The starting design is a 94-residue minibinder that lays a four-stranded sheet against an ABM domain-containing protein from Acetobacteraceae.

Target sequence: MAGELTVIAEFETTPATYEKFLEACAYDSERSVADESGCHSFTVLSPETEADTVILVEVYTDRAAFEEHLKTPHFGVFAKAVKDLEIKERSVRFLKKRAP

Starting binder: SDVIGDDEIIYDVFVNFLFIFEDDNGNPEYVPIEKDFKRVTNKEIRKEMRALAKELGKDPKYRGKLLDAFATYMLPDKDGKTSHLYIVEVIDIN

The two are predicted to dock like this:
Amino acid sequence: MAGELTVIAEFETTPATYEKFLEACAYDSERSVADESGCHSFTVLSPETEADTVILVEVYTDRAAFEEHLKTPHFGVFAKAVKDLEIKERSVRFLKKRAP
Amino acid sequence: SDVIGDDEIIYDVFVNFLFIFEDDNGNPEYVPIEKDFKRVTNKEIRKEMRALAKELGKDPKYRGKLLDAFATYMLPDKDGKTSHLYIVEVIDIN
């Protein structure tokens, strides 16, 4: 049985797109936790001292649950925001939970 | 993130196609379709997107209602440390 999967995604915005992107991230967060039994948490973060940067920390039951997340309508809304706002994706990392 | 050339071959990928249609109330309706590919290019993904849009448009519910369409997939870096999200769209699909 696969352990919980943590996803850390980092995005770069401009000053003009930052707040709109935060809204898209918040929507994705809210819908993911509400509608996906396999999404345990979805936290939207801004670094304390780095502007125009959004970090998502997402926890799923396993990789399959993350793959189901990619198929949801709310992920589609998020992906459209990334496309329309020309958000730069810096990285997506997958981590295995080793302790709570 | 790195750019994937239109003719660059992608191996062992699942692609999520998302079609966005206007419903009877003027609200977006999202229609996801997933496909697995052993070998595919971005050019072929666009061709598949057009074919899927045509098939969906045979339903009177969707005919003439397409607002947007794009595909997404994720690939690891060559060293496997990170992955990247790729978005593929067709400019004149609707």

The binder's first three strands mostly face a helical stretch of the target, running from F66 to D84. Its fourth strand meets a target strand, where binder S83 and target V92 share a backbone hydrogen bond. Binder M74, L85 and I87 cover hydrophobic target side chains, while binder E34, D68 and E89 form salt bridges with target lysines. Every complex described here is a computed model, and every outcome is a prediction rather than a measurement. Each round is compared with the parent, the best design up to that point.

Round 1 tries H84R, on strand 4. Assuming the binder acquires this edit, the complex is predicted to be less stable. The histidine rests against target E89 and hydrogen bonds to it, whereas arginine keeps only a hydrogen bond to that residue's backbone. Opposite charges do not guarantee a salt bridge, and the longer side chain probably fits this spot less well.

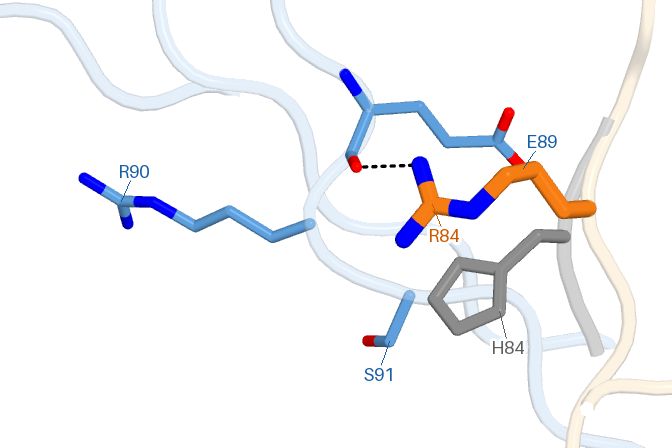
H84R beside target E89, R90 and S91, with the old side chain in gray, the new one in orange and target residues in blue. These views use one predicted model apiece and draw its polar contacts as dashes; the discussion ignores those that don't recur across predictions.

What H84N produces in round 2 is essentially unaltered predicted binding, so the parent stays. Asparagine makes no lasting contact with the target, and the binder shifts: its E34 loses the salt bridge to target K71, while its N16 gains a hydrogen bond to that lysine's backbone. The histidine's contacts appear dispensable if the rest of the interface can readjust.

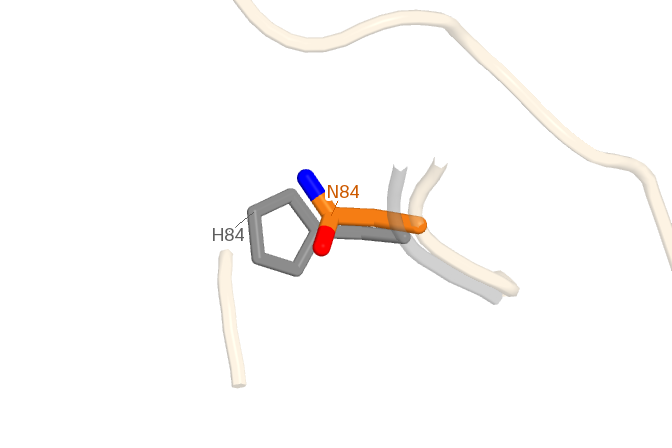
H84N, with the old binder superimposed on the new pose.

In round 3, the variant with E34S and I91P has greatly enhanced predicted affinity. On strand 2, serine still touches target K71 but gives up the glutamate's salt bridge. Binder position 91 lies in a loop and has no stable target contact as either isoleucine or proline. The contacts do not explain the gain. Exposed salt bridges are often worth little, and proline may stiffen the loop, but neither edit can be credited alone. Both are carried forward in the new parent.

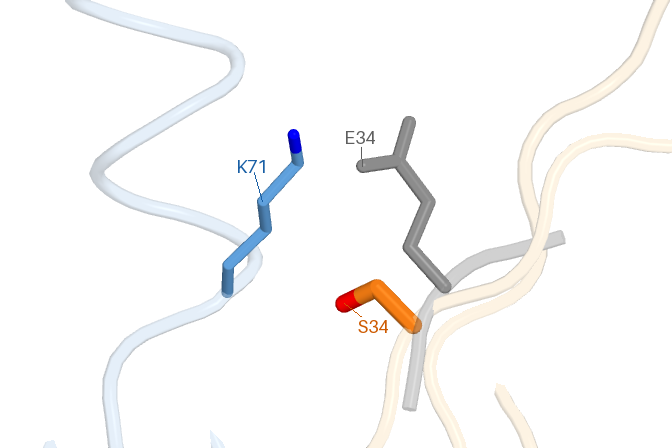
E34S next to target K71.

Round 4 combines P32E and E89Q. With these edits, the modelled complex is far less stable. Binder P32, on strand 2, lies against target P73, and glutamate trades that contact for one with target K71. In a binder loop, Q89 still touches target K83 but, being neutral, cannot keep the salt bridge. Binder L85 also parts from target F75. Either edit, or both, could be responsible.

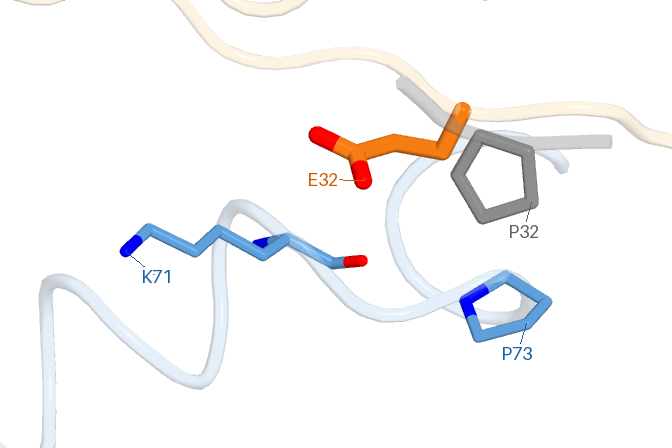
P32E with target K71 and P73.

What T82D yields in round 5 is about the same computed binding, and the edit is not kept. This loop threonine leans on target R93, while aspartate only grazes target S91, V92 and R93. No salt bridge forms with the arginine, and the threonine's contact seems to contribute little.

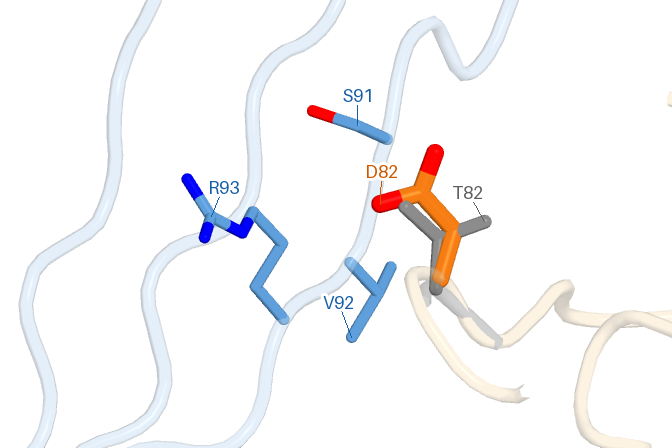
T82D near target S91, V92 and R93.

In round 6, Y30K is predicted to be a strongly affinity-reducing change. In the parent, this strand 2 tyrosine sits against target V77. The lysine variant cannot be placed reliably on the target, so its contacts are unknown. A reasonable inference is that a broad ring covers the nonpolar valine in a way that a flexible, charged chain cannot.

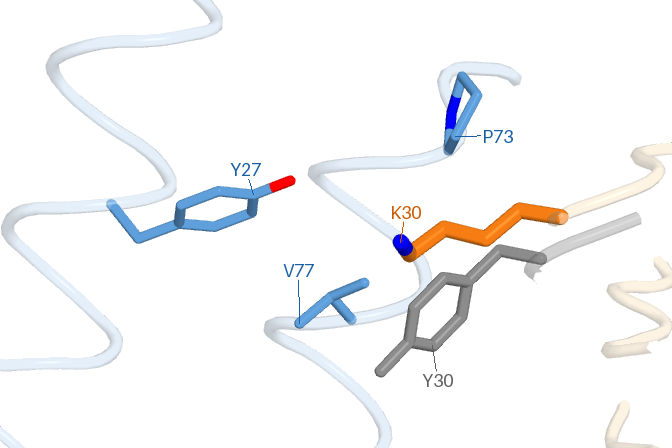
Y30K with target Y27, P73 and V77.

Round 7 tries P32W. If the binder takes this edit, the complex is expected to be much less stable. Tryptophan keeps the contact with target P73 and adds target G76, but binder S34 loses target K71 and binder T82 loses target R93. New hydrogen bonds to the target backbone elsewhere evidently do not compensate. Proline's compact ring, or its restraint on the strand, may help the sheet sit well.

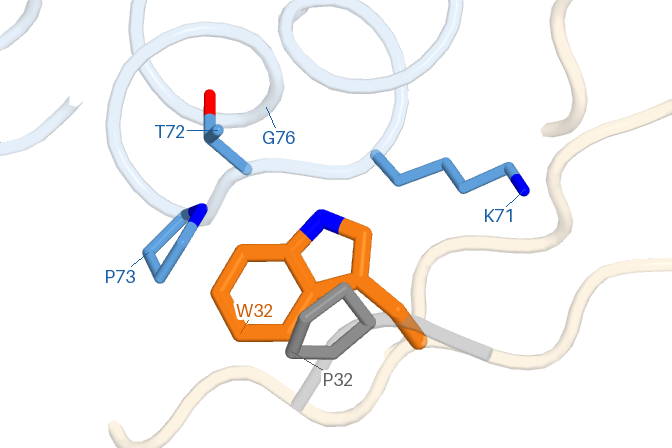
P32W among target K71, T72, P73 and G76.

What L85K brings in round 8 is far weaker predicted binding. Lysine preserves this strand 4 position's backbone hydrogen bond to target E89, but it leaves target F75 and lies along the glutamate instead. Neighbouring binder H84 loses its own hold on target E89. The likely cost is putting a charge where leucine covered an aromatic ring.

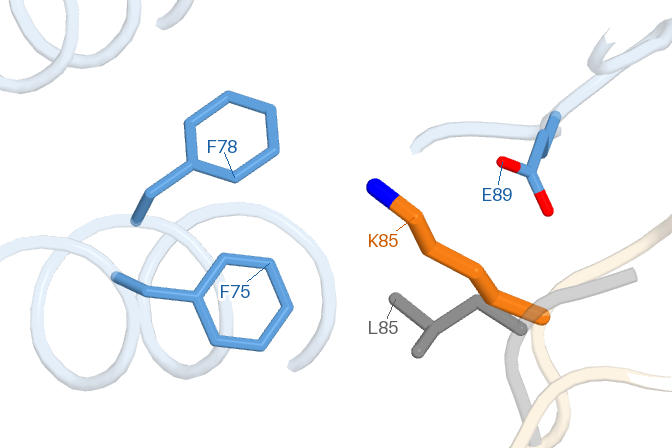
L85K with target F75, F78 and E89.

In round 9, the pairing of P32K and F70Y sharply reduces predicted affinity. In the parent, binder P32 meets target P73, and binder F70, on strand 3, spans target A79, K80 and K83. The variant has no dependable pose from which to read new contacts. Earlier results at binder position 32 cast suspicion on losing the proline, although this round cannot separate the edits.

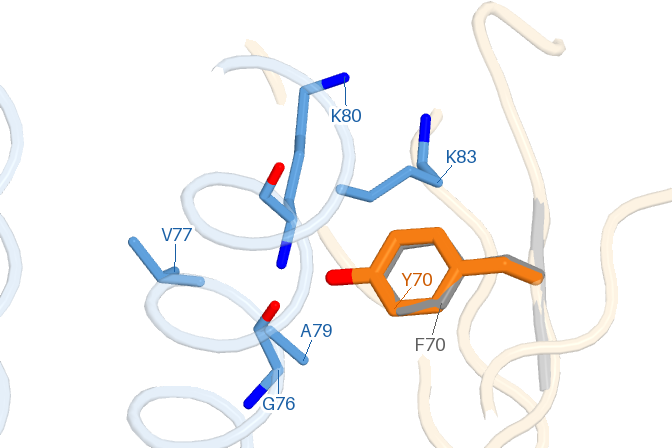
F70Y, with the variant superimposed on the parent's pose, near target G76, V77, A79, K80 and K83.

Round 10 makes the edit I20L on strand 1. Once the binder carries it, the computed complex is less stable. Isoleucine contacts target K80, whereas leucine finds no consistent partner. The binder shifts, its D68 loses the salt bridge to target K83, and its F70 leaves target A79. Although the two side chains are isomers, isoleucine branches nearer the backbone, which generally suits strands and may hold this contact in place.

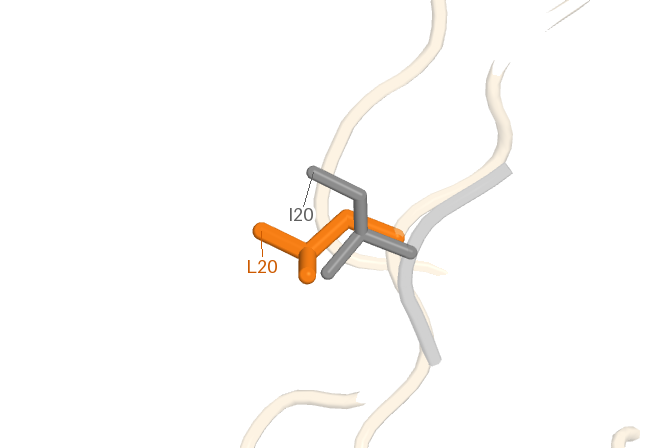
I20L, with the old binder overlaid on the new pose.

What H84K produces in round 11 is weaker modelled binding. Lysine only brushes target E89, losing the histidine's hydrogen bond and close fit. Arginine also does worse here while asparagine is tolerated, which suggests that long, positively charged side chains suit this position poorly despite the nearby acid.

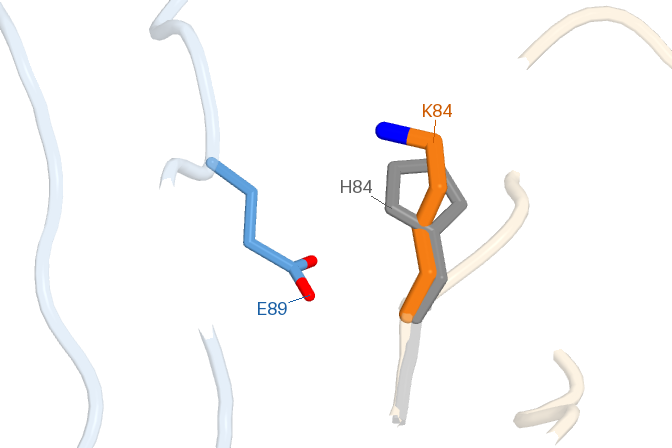
H84K beside target E89.

In round 12, the variant with K81W and I87W has much lower predicted affinity. Binder loop position 81 only skims target R93 with either side chain. On strand 4, binder I87 fits against target V82 and K83, while tryptophan contacts target A79 and V82. Binder M74 also loses target L70, and binder L85 loses target F75. The bulky ring at 87 may disturb the neighbouring hydrophobic packing, though an effect of K81W cannot be excluded.

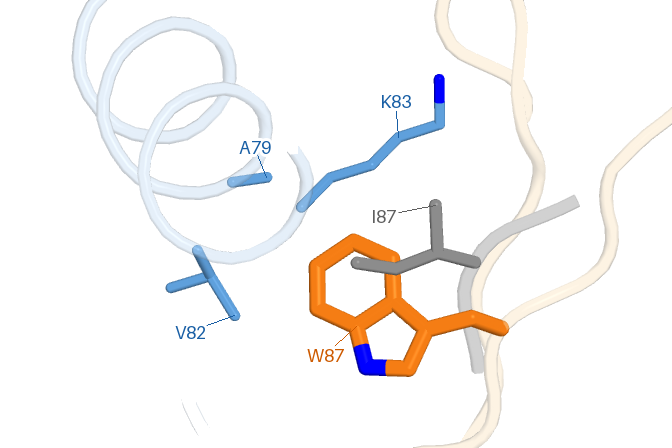
I87W with target A79, V82 and K83.

Round 13 tries I87D. Assuming the binder acquires it, the complex is predicted to be far less stable. Aspartate holds neither target V82 nor K83, and binder H84 loses its hydrogen bond to target E89. The site appears to need nonpolar surface against the valine and the lysine's hydrocarbon stem, which a short acid cannot supply.

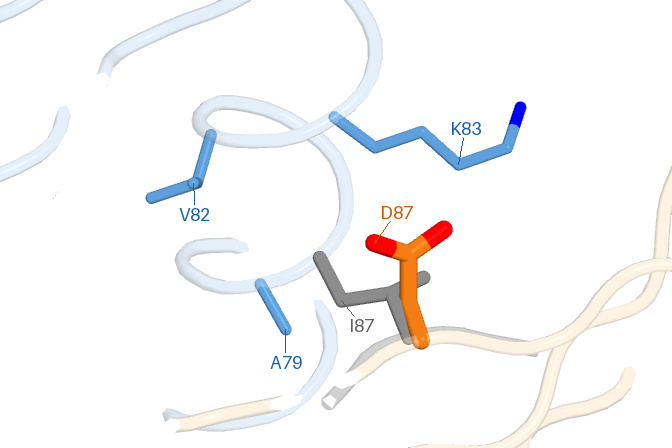
I87D with target A79, V82 and K83.

What F70Y and I87V together give in round 14 is roughly unchanged predicted binding, and neither is kept. Tyrosine touches target G76 and K80 and hydrogen bonds to the glycine's backbone. Valine contacts target A79 and K83, with a backbone hydrogen bond to the latter. Meanwhile binder I20 leaves target K80, and binder D68 loses its salt bridge to target K83 but also escapes the like charge of target D84. Gains and losses plausibly cancel. The tolerance of F70Y here points further toward P32K as the trouble in round 9.

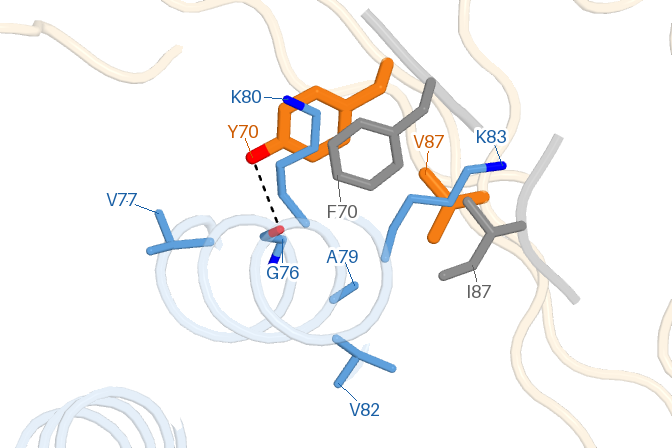
F70Y and I87V with target G76, V77, A79, K80, V82 and K83.

In round 15, F14T is predicted to be an affinity-enhancing change, and it joins the parent. The strand 1 phenylalanine rests on target K71, which threonine scarcely reaches, and binder N16 gains a hydrogen bond to the backbone of target L70. That bond also appears in variants that fare worse, so it is not a full explanation. A smaller, strand-favoring residue may let the sheet settle more comfortably against the helix.

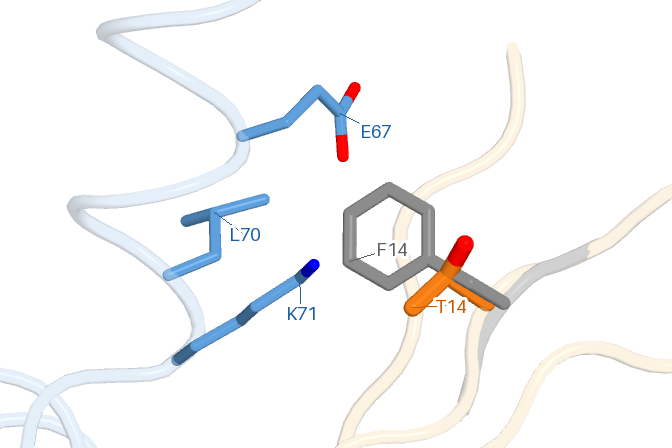
F14T near target E67, L70 and K71.

Round 16 tries S34N. With this edit, the complex is expected to be less stable. Asparagine touches target K71 just as serine does, but binder N16 exchanges its hydrogen bond to the backbone of target L70 for a simple contact. A small side chain may fit best at binder position 34, a reading consistent with round 3.

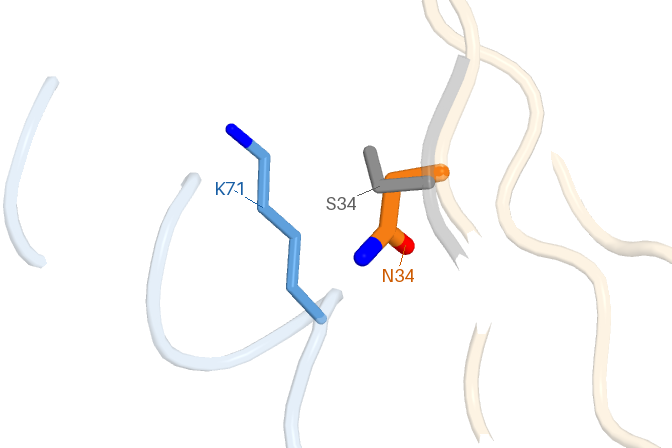
S34N next to target K71.

What L18F produces in round 17 is tighter predicted binding, and the variant becomes the parent. On strand 1, leucine reaches only target G76, while phenylalanine also meets target F75. Binder Y30 spreads onto target P73 and G76, as binder P32 loses its contact with target P73. Glycine leaves an open patch on a helix, and a flat ring probably covers it better while reaching the aromatic neighbour.

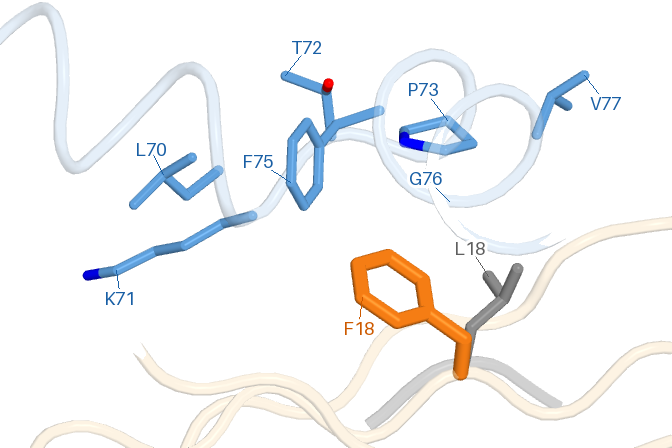
L18F facing the target stretch from L70 to V77, including F75 and G76.

In round 18, N16T is computed to be a roughly affinity-neutral change, so the parent stays. Threonine gives up the hydrogen bond to the backbone of target L70 and only lightly touches target L70 and K71. Elsewhere, binder Y30 gains target K80 and binder P32 regains target P73. Either these contacts compensate, or the hydrogen bond is worth little.

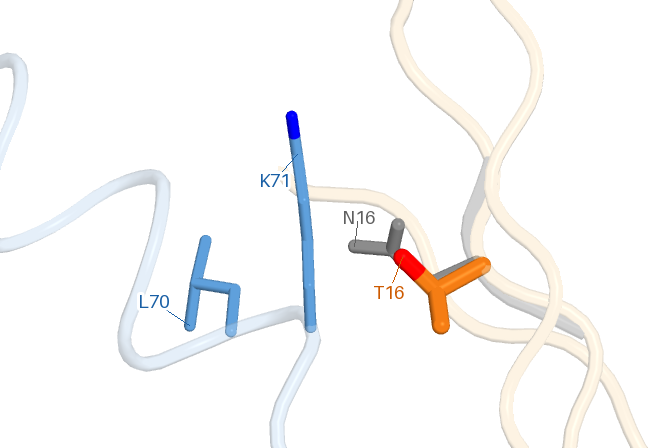
N16T with target L70 and K71.

The best design overall is the round 17 variant, which carries F14T, L18F, E34S and I91P. It is predicted to bind far better than the start, and its interface is modelled with confidence.

Final binder: SDVIGDDEIIYDVTVNFFFIFEDDNGNPEYVPISKDFKRVTNKEIRKEMRALAKELGKDPKYRGKLLDAFATYMLPDKDGKTSHLYIVEVPDIN

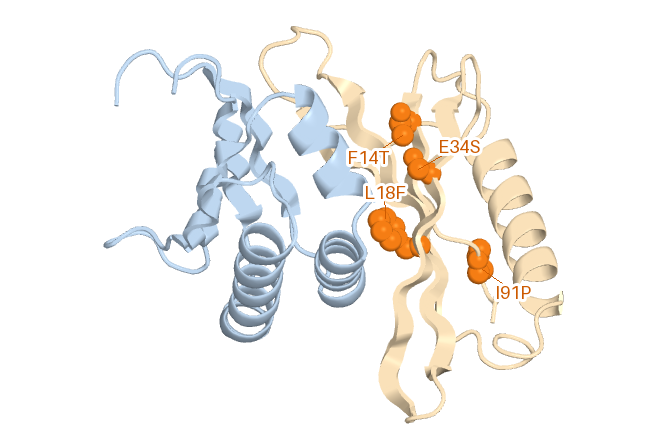
The whole final complex, with the target in pale blue, the binder in pale orange and the side chains changed by F14T, L18F, E34S and I91P as orange spheres.

Against this target, the predictions favor a sheet that covers the helical surface with aromatic and aliphatic side chains. Rings suit binder position 18, over target F75 and G76, position 30, over target P73, G76 and V77, and position 70, along target A79, K80 and K83. Medium-sized hydrophobic residues suit binder position 85, against target F75, and position 87, against target V82 and K83, while position 20 prefers isoleucine to leucine. The best model also retains features that no edit tests directly: binder M74 among target F66, L70 and V92, the backbone pairing of binder S83 with target V92, and salt bridges from binder D68 to target K80 and K83.

Near target K71, the predictions favor small polar residues at binder positions 14 and 34. They also support keeping proline at binder position 32 and, less certainly because those edits came in pairs, proline at 91 and glutamate at 89. They disfavor lysine at binder positions 30 and 85, aspartate at 87, long basic side chains at 84, and tryptophan at 32 and probably 87. In these models, a nearby charge on the target is a poor reason to give up a well-fitted nonpolar contact.